A tryptophan on a beta strand is the most distinctive residue of this site on a CARDB domain-containing protein, offering a broad ring for a binder to lean against. The binder is a nanobody of 124 residues. Every structure and outcome here is a computed prediction, with no affinity measurements behind it.

Target sequence: MELRQENGVDIAYDVVSTQGAAENLTGMESVNVYGMVWNIGDKEAKNVTVTVIFTDTAHDKVVRKTVVDGVDLPPKGAVSVEFNAEYLRELTIPKTSVDEIIQVNWIEDGQLKTLTSRGM

Starting nanobody: QVQLQQSGGGLVQAGGSLRLSCAASGRTSSIAFTGWFRQAPGKEREFVGGILGSSGETTYADSVRGRFTISRDDAKATVYLQMNSLKPEDTAVYYCATHAWSGSSRPRITPPIWGQGTQVTVSS

Computed backbone of the complex, before any changes:
Amino acid sequence: MELRQENGVDIAYDVVSTQGAAENLTGMESVNVYGMVWNIGDKEAKNVTVTVIFTDTAHDKVVRKTVVDGVDLPPKGAVSVEFNAEYLRELTIPKTSVDEIIQVNWIEDGQLKTLTSRGM
Amino acid sequence: QVQLQQSGGGLVQAGGSLRLSCAASGRTSSIAFTGWFRQAPGKEREFVGGILGSSGETTYADSVRGRFTISRDDAKATVYLQMNSLKPEDTAVYYCATHAWSGSSRPRITPPIWGQGTQVTVSS
Repeated sequence: MELRQENGVDIAYDVVSTQGAAENLTGMESVNVYGMVWNIGDKEAKNVTVTVIFTDTAHDKVVRKTVVDGVDLPPKGAVSVEFNAEYLRELTIPKTSVDEIIQVNWIEDGQLKTLTSRGM
Repeated sequence: QVQLQQSGGGLVQAGGSLRLSCAASGRTSSIAFTGWFRQAPGKEREFVGGILGSSGETTYADSVRGRFTISRDDAKATVYLQMNSLKPEDTAVYYCATHAWSGSSRPRITPPIWGQGTQVTVSS
């Protein structure tokens, strides 16, 4: 037990994105987000949700996809949860016009907690 | 499909240094995170620090920050824990563990892959 205890839950994450090939002459390419979350703290994270958020600045739109819905994450790195999401990007817009982040929500001591991945 | 082989460790006097190694084999490109954990006799296992497979960003428990450094050698698929300014309280069995991508098309809950453990003993 640490002398100065963090409040029990400590969510770690990793996300990567890849670009798929254009599909069947649709003029679209998939932007795929692969993510993983785990809890390295010493309390269980209850009711974890993970949402992947695509921001397309070329079209001024935001798409939110919930990819993990209501999972408990045991403490001490005991398990991880991996997930993925896809956004279809028109080939005419730059790849850099689409940004991807994740938002993780959980319940800790009866309170909703939120973590948002770092963007560029 | 990832295996971890630990090395390093041993007996050292307080104030000394040790470097632990965690060498991965198998499908090492699938490693998302490698963490170091320790367990002292009679205590629960605790997180020490870790490194992200994608970015190489590191994080540390407060008890070791400033004294321990995590690094990696991508060519050898090896993660290191450099332990400096060691204290008797650092005496424990140290484990590395990885969370690896499974390649599944749907959400999966999986345990990490653990190394075999390495004893570190710090004498006063």

Numbering runs sequentially along each chain rather than following an antibody scheme. The tryptophan is target Trp38, contacted at the start by binder Phe33, Leu52 and His99. The binder's CDR3 also runs alongside target Ser80 and Glu82, pairing backbone to backbone. Each replacement is made in the binder and judged against the parent sequence, the best design up to that point.

## Variant 1: F33M and P107I

The F33M/P107I variant is predicted to gain affinity. In CDR1, Met33 preserves the contact that phenylalanine makes with target Trp38. In CDR3, Pro107 only grazes target Val67 and Glu82, whereas Ile107 settles against target Val68 and Val81, a natural hydrophobic match. Binder Ser104 also gains a backbone hydrogen bond to target Asn84, while binder His99 loses one to the backbone of target Gly77. Neither replacement can be credited alone, and both enter the parent sequence.

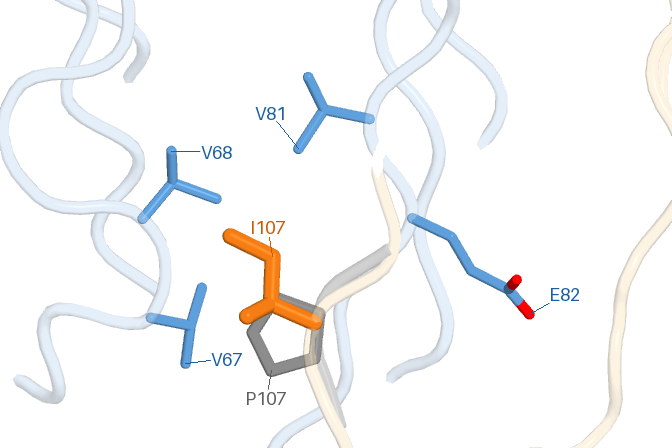
P107I near target Val67, Val68, Val81 and Glu82, with the old side chain gray, the new one orange and target residues blue. Only one of the repeated predictions is pictured each time, with dashes for its possible hydrogen bonds; the text counts only contacts that most of the models share.

## Variant 2: E57L

With E57L in place, the binder roughly matches the parent sequence in predicted affinity. Glu57 in CDR2 forms a salt bridge with target Arg118 in the starting model, but has no lasting partner in the current parent. Leucine finds none either, which probably explains the indifference. Glu57 stays.

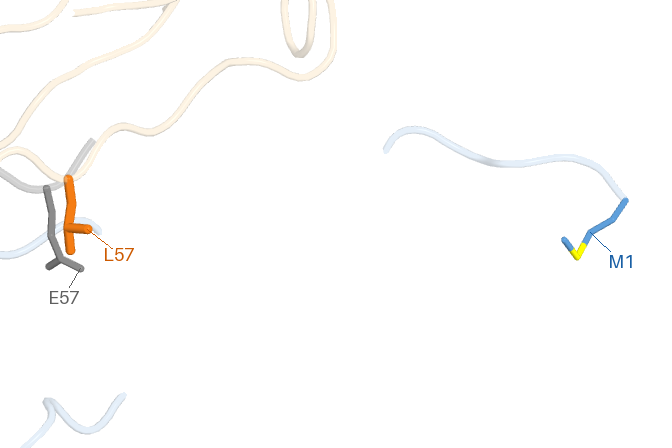
E57L with target Met1.

## Variant 3: I107R

Should I107R be adopted, the target is expected to be held more weakly. Arginine still lies against target Val68 and Val81, but binder Ser104 and Ser105 lose their backbone hydrogen bonds to target Asn84. A long, charged side chain may sit awkwardly on these valines and disturb the nearby loop. Ile107 is kept.

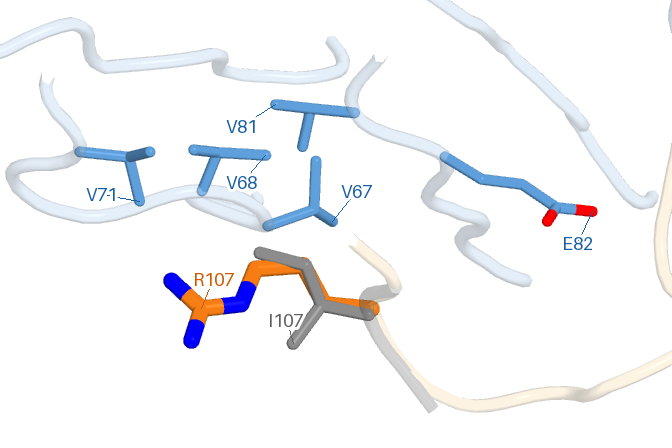
I107R beside target Val67, Val68, Val71, Val81 and Glu82.

## Variant 4: H99Q

The H99Q variant suffers a large loss of predicted affinity. His99 in CDR3 nestles among target Met36, Trp38, Val79 and Ser80, and hydrogen bonds to that serine. With glutamine, the binder cannot be placed reliably. Glutamine can form hydrogen bonds too, so the flat, rigid ring may be what is missed. His99 remains.

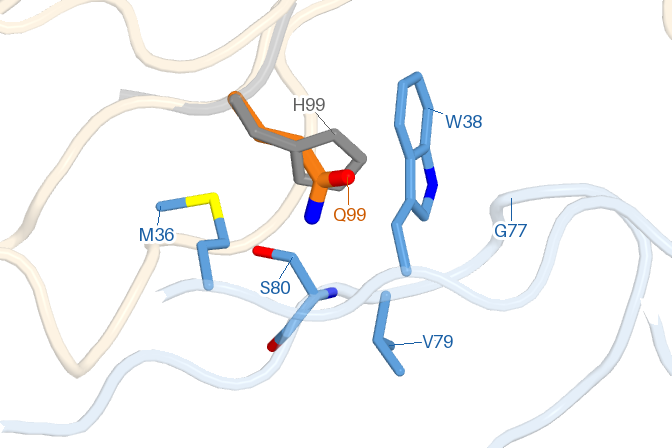
H99Q laid onto the earlier design's pose, with target Met36, Trp38, Gly77, Val79 and Ser80.

## Variant 5: T34I

With T34I, the binder performs about like the parent sequence in the prediction. Thr34 in CDR1 makes no consistent contact, and isoleucine merely brushes target Trp38, apparently too lightly to matter. The replacement is not carried forward.

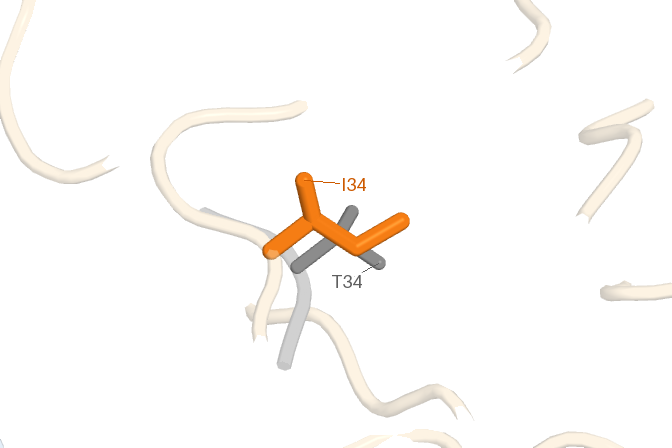
T34I, with no target residue close enough to be drawn.

## Variant 6: S102K

Adopting S102K would loosen the modelled hold on the target. Ser102 in CDR3 hydrogen bonds to target Glu82 through both its backbone and its hydroxyl. Lysine keeps only the backbone bond and forms no salt bridge, despite its complementary charge. Binder Met33 picks up target Asp14, but binder Ser105 loses its bond to target Asn84. A short donor seems to fit better here, so Ser102 stays.

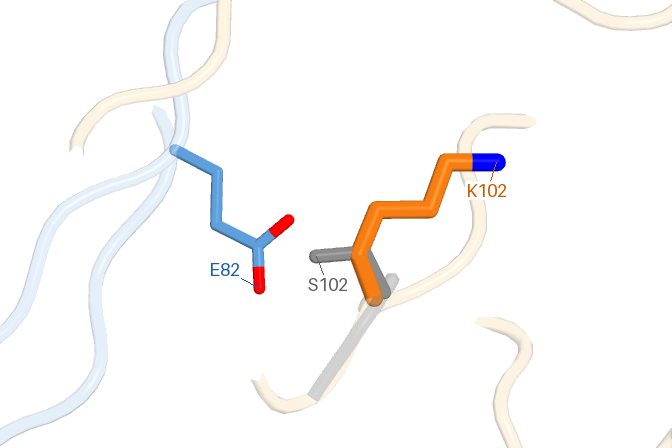
S102K next to target Glu82.

## Variant 7: H99I and S102Y

The H99I/S102Y variant loses a great deal of predicted affinity, and no trustworthy binding arrangement emerges. Isoleucine cannot reproduce the histidine's hydrogen bond to target Ser80, while tyrosine puts a bulky ring where serine meets target Glu82. Either could be responsible, and neither is kept.

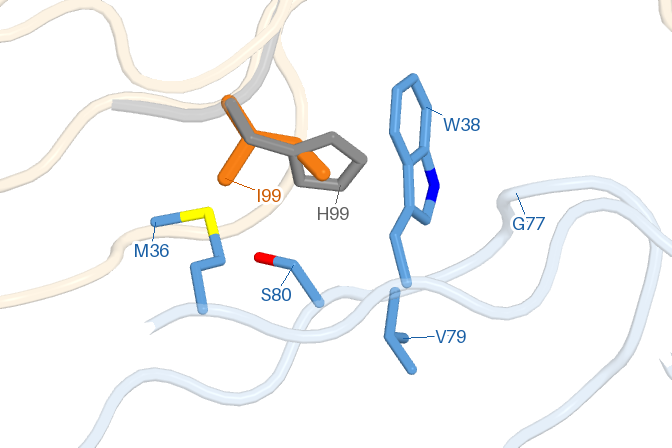
H99I laid onto the earlier design's pose, with target Met36, Trp38, Gly77, Val79 and Ser80.

## Variant 8: A32D and S104D

With A32D and S104D in place, the binder is computed to fall far short of the parent sequence. In the parent, Ala32 of CDR1 rests on target Met36, and the backbone of Ser104 in CDR3 bonds to target Asn84. The variant's placement is too uncertain to read contacts from. Extra negative charge near target Asp14 and Glu82 is a plausible problem, but this pair cannot show which aspartate matters. Both are dropped.

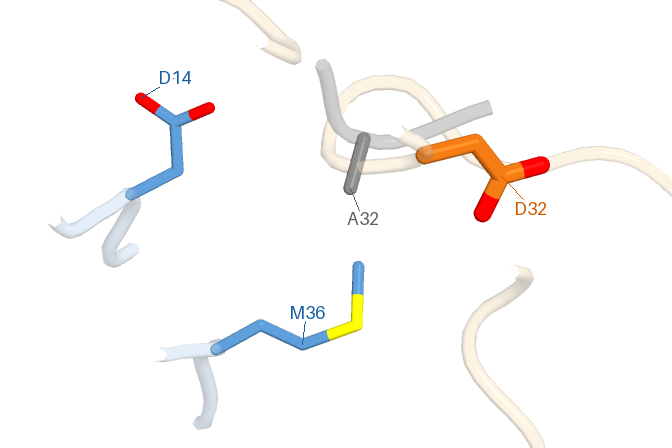
A32D near target Asp14 and Met36.

## Variant 9: W101I

Should W101I be adopted, the predicted grip becomes much weaker. Trp101 in CDR3 spreads over target Asp14, Tyr34, Gly35, Met36 and Glu82, while isoleucine only skims Glu82. Glycine has no side chain, so it probably leaves a shallow hollow that a broad ring fills well. New contacts from CDR1 and CDR2 to target Ala12, Asp14 and Val15 do not compensate. Trp101 is retained.

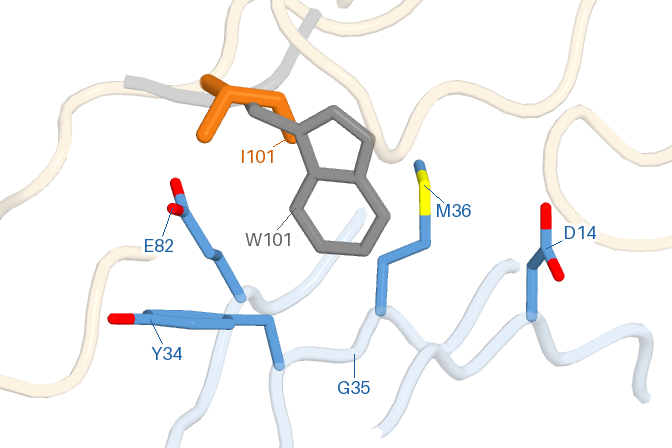
W101I with target Asp14, Tyr34, Gly35, Met36 and Glu82.

## Variant 10: S102E and P112H

The S102E/P112H variant drops sharply in predicted affinity and has no dependable docked structure. Glutamate would put a like charge where binder Ser102 bonds to target Glu82. Histidine replaces a CDR3 proline that lightly touches target Gly77 and Ala78, and might alter the loop's shape. Their effects cannot be separated, and the parent sequence stands.

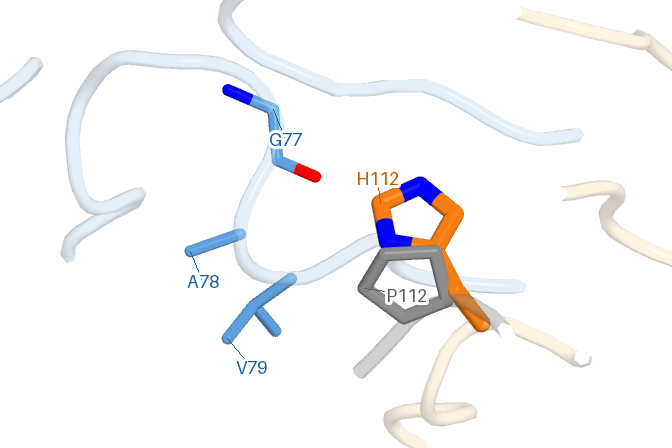
P112H beside target Gly77, Ala78 and Val79.

## Variant 11: G103D

With G103D, the binder underperforms the parent sequence in the calculation. Gly103 in CDR3 makes glancing contact with target Glu82. Aspartate loses this, and neighboring binder Ser104 loses its backbone bond to target Asn84. The loop may need glycine's flexibility, or the new charge may be repelled by Glu82. Gly103 stays.

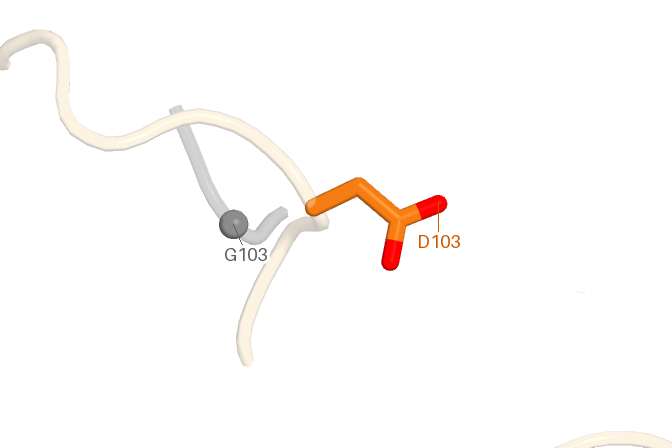
G103D, with no target residue near enough to show.

## Variant 12: L52I

Adopting L52I is expected to tighten the hold on the target. Both side chains lie against target Asp14 from CDR2, so the visible differences are elsewhere. Binder Met33 gains contact with target Ala12, binder Ala97 with target Trp38, and binder Trp101 with target Val16, although binder Ile107 loses target Val68. Isoleucine branches closer to the backbone, which may subtly reseat the loops. Ile52 joins the parent sequence.

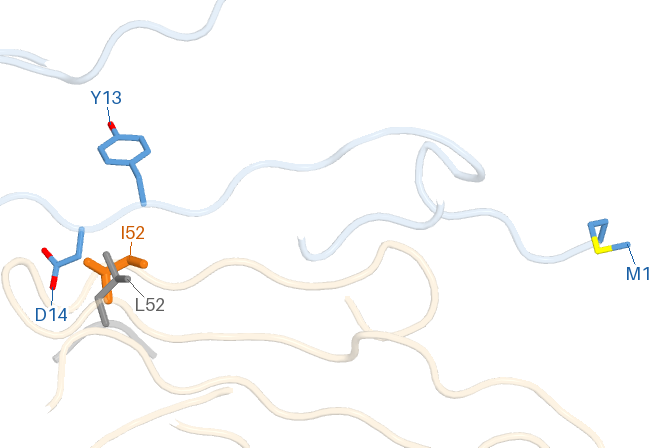
L52I near target Met1, Tyr13 and Asp14.

## Variant 13: A100Y

The A100Y variant gains predicted affinity. Alanine and tyrosine at this CDR3 position both have only marginal contact with target Met36 and Glu82, so direct contacts do not explain the result. An unfavorable approach of binder Asp62 to target Glu6 disappears, and the ring might brace the loop, but both explanations are tentative. Tyr100 is carried forward.

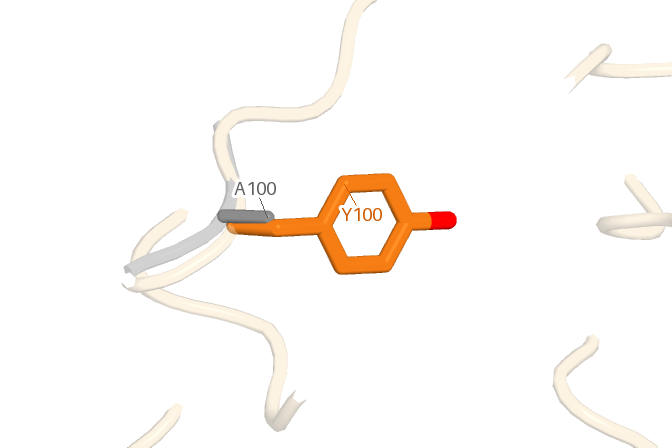
A100Y, with no target residue within drawing range.

## Variant 14: M33L

With M33L in place, the binder is predicted to be about level with the parent sequence. Met33 now covers target Ala12, Tyr13, Met36 and Trp38. Leucine covers the same patch and adds target Asp14 without evident benefit, suggesting that either medium-sized hydrophobic side chain serves. Met33 remains.

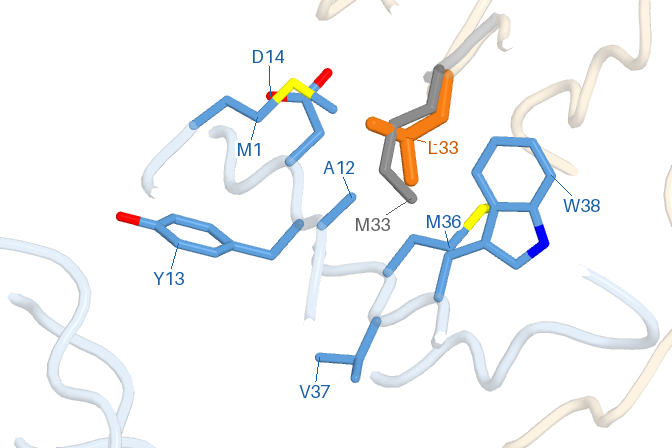
M33L among target Ala12, Tyr13, Asp14, Met36 and Trp38.

## Variant 15: P111I

Should P111I be adopted, the target is predicted to be bound less tightly. Proline and isoleucine alike just graze target Ala78 and Val79. Binder Ile109 loses target Val81, even as binder Glu57 gains a salt bridge to target Arg118 and binder Thr110 a hydrogen bond to target Ser80. Proline's rigidity may help position this stretch of CDR3, and it is kept.

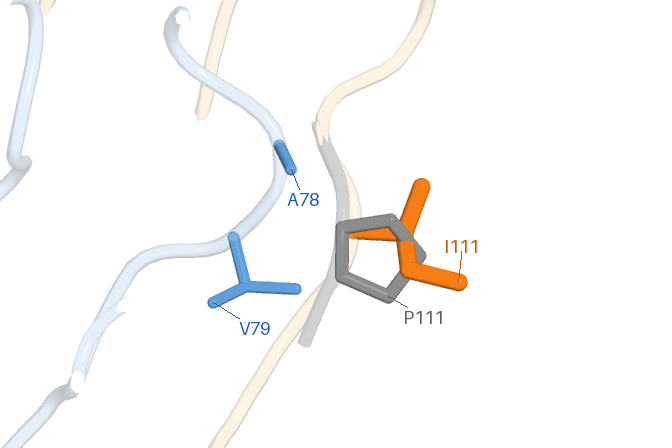
P111I next to target Ala78 and Val79.

## Variant 16: S104D

The S104D variant loses much of its predicted affinity. The backbone bond from Ser104 to target Asn84 disappears, leaving aspartate at the fringe of target Glu82. Binder Ala97 and Pro112 also lose target Trp38, while binder His99 regains target Val79. Charge repulsion may be shifting CDR3. This replacement could account for the result of variant 8, leaving A32D unresolved. Ser104 stays.

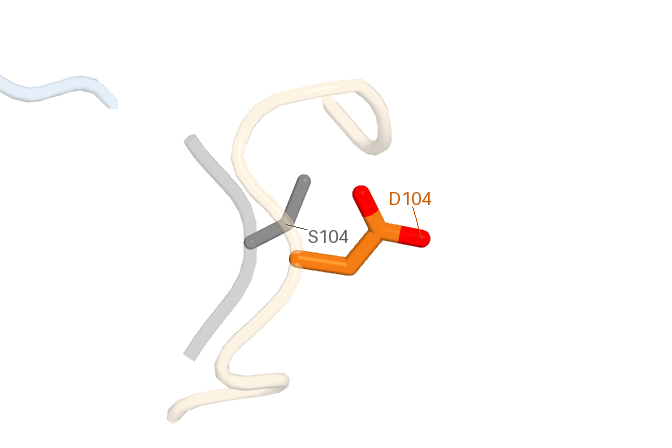
S104D, with no target residue close enough to appear.

## Variant 17: I109P

With I109P, the binder falls far behind the parent sequence in modelled affinity. Ile109 in CDR3 rests on target Val71, Val79 and Val81, whereas proline reaches only Val79. The backbone bonds from binder Arg108 to target Glu82 and from binder Ser105 to target Asn84 are also lost. New contacts from binder Met33 to target Asp14 and binder Gly103 to target Glu82 do not make up for this. Proline likely both shrinks the hydrophobic contact and distorts the strand pairing, so Ile109 remains.

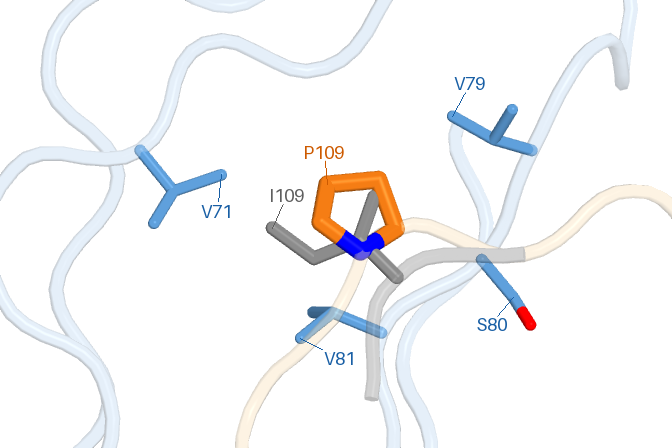
I109P with target Val71, Val79, Ser80 and Val81.

## What this target wants

The best design overall is variant 13, carrying F33M, L52I, A100Y and P107I. It is predicted to bind far better than the starting nanobody, with a confidently modelled interface.

Final nanobody: QVQLQQSGGGLVQAGGSLRLSCAASGRTSSIAMTGWFRQAPGKEREFVGGIIGSSGETTYADSVRGRFTISRDDAKATVYLQMNSLKPEDTAVYYCATHYWSGSSRIRITPPIWGQGTQVTVSS

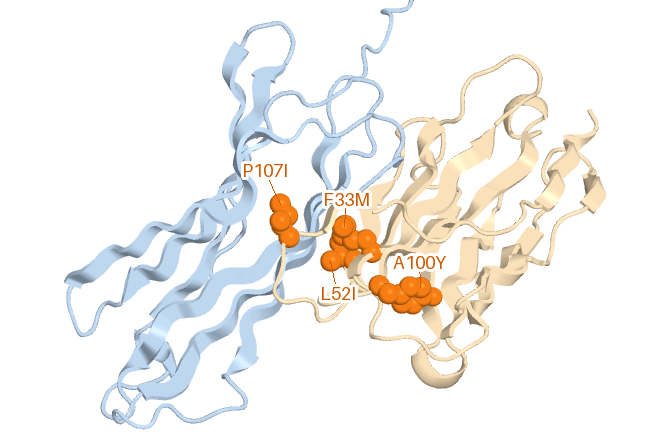
The final complex, with the target pale blue, the binder pale orange and side chains that differ from the start as orange spheres.

The predictions favor an interface built around CDR3. Binder His99 supplies a ring that can hydrogen bond beside target Trp38 and Ser80, Trp101 a broad aromatic face over target Gly35 and Met36, and Ile109 a branched hydrophobic side chain for the target's valines. Small, uncharged residues suit binder positions 102 to 104 along target Glu82 and Asn84, while the backbone of binder Arg108 and Thr110 pairs with the target strand.

Around that core, the models favor methionine or leucine at binder position 33, isoleucine at 52, tyrosine at 100, proline at 111 and isoleucine over arginine at 107. Framework contacts, including a salt bridge from binder Glu44 to target Lys76, appear in the final model but are untested. The changes predicted to be worth avoiding are loss of the rings at 99 or 101, lysine at 102, aspartate at 103 or 104, and proline at 109.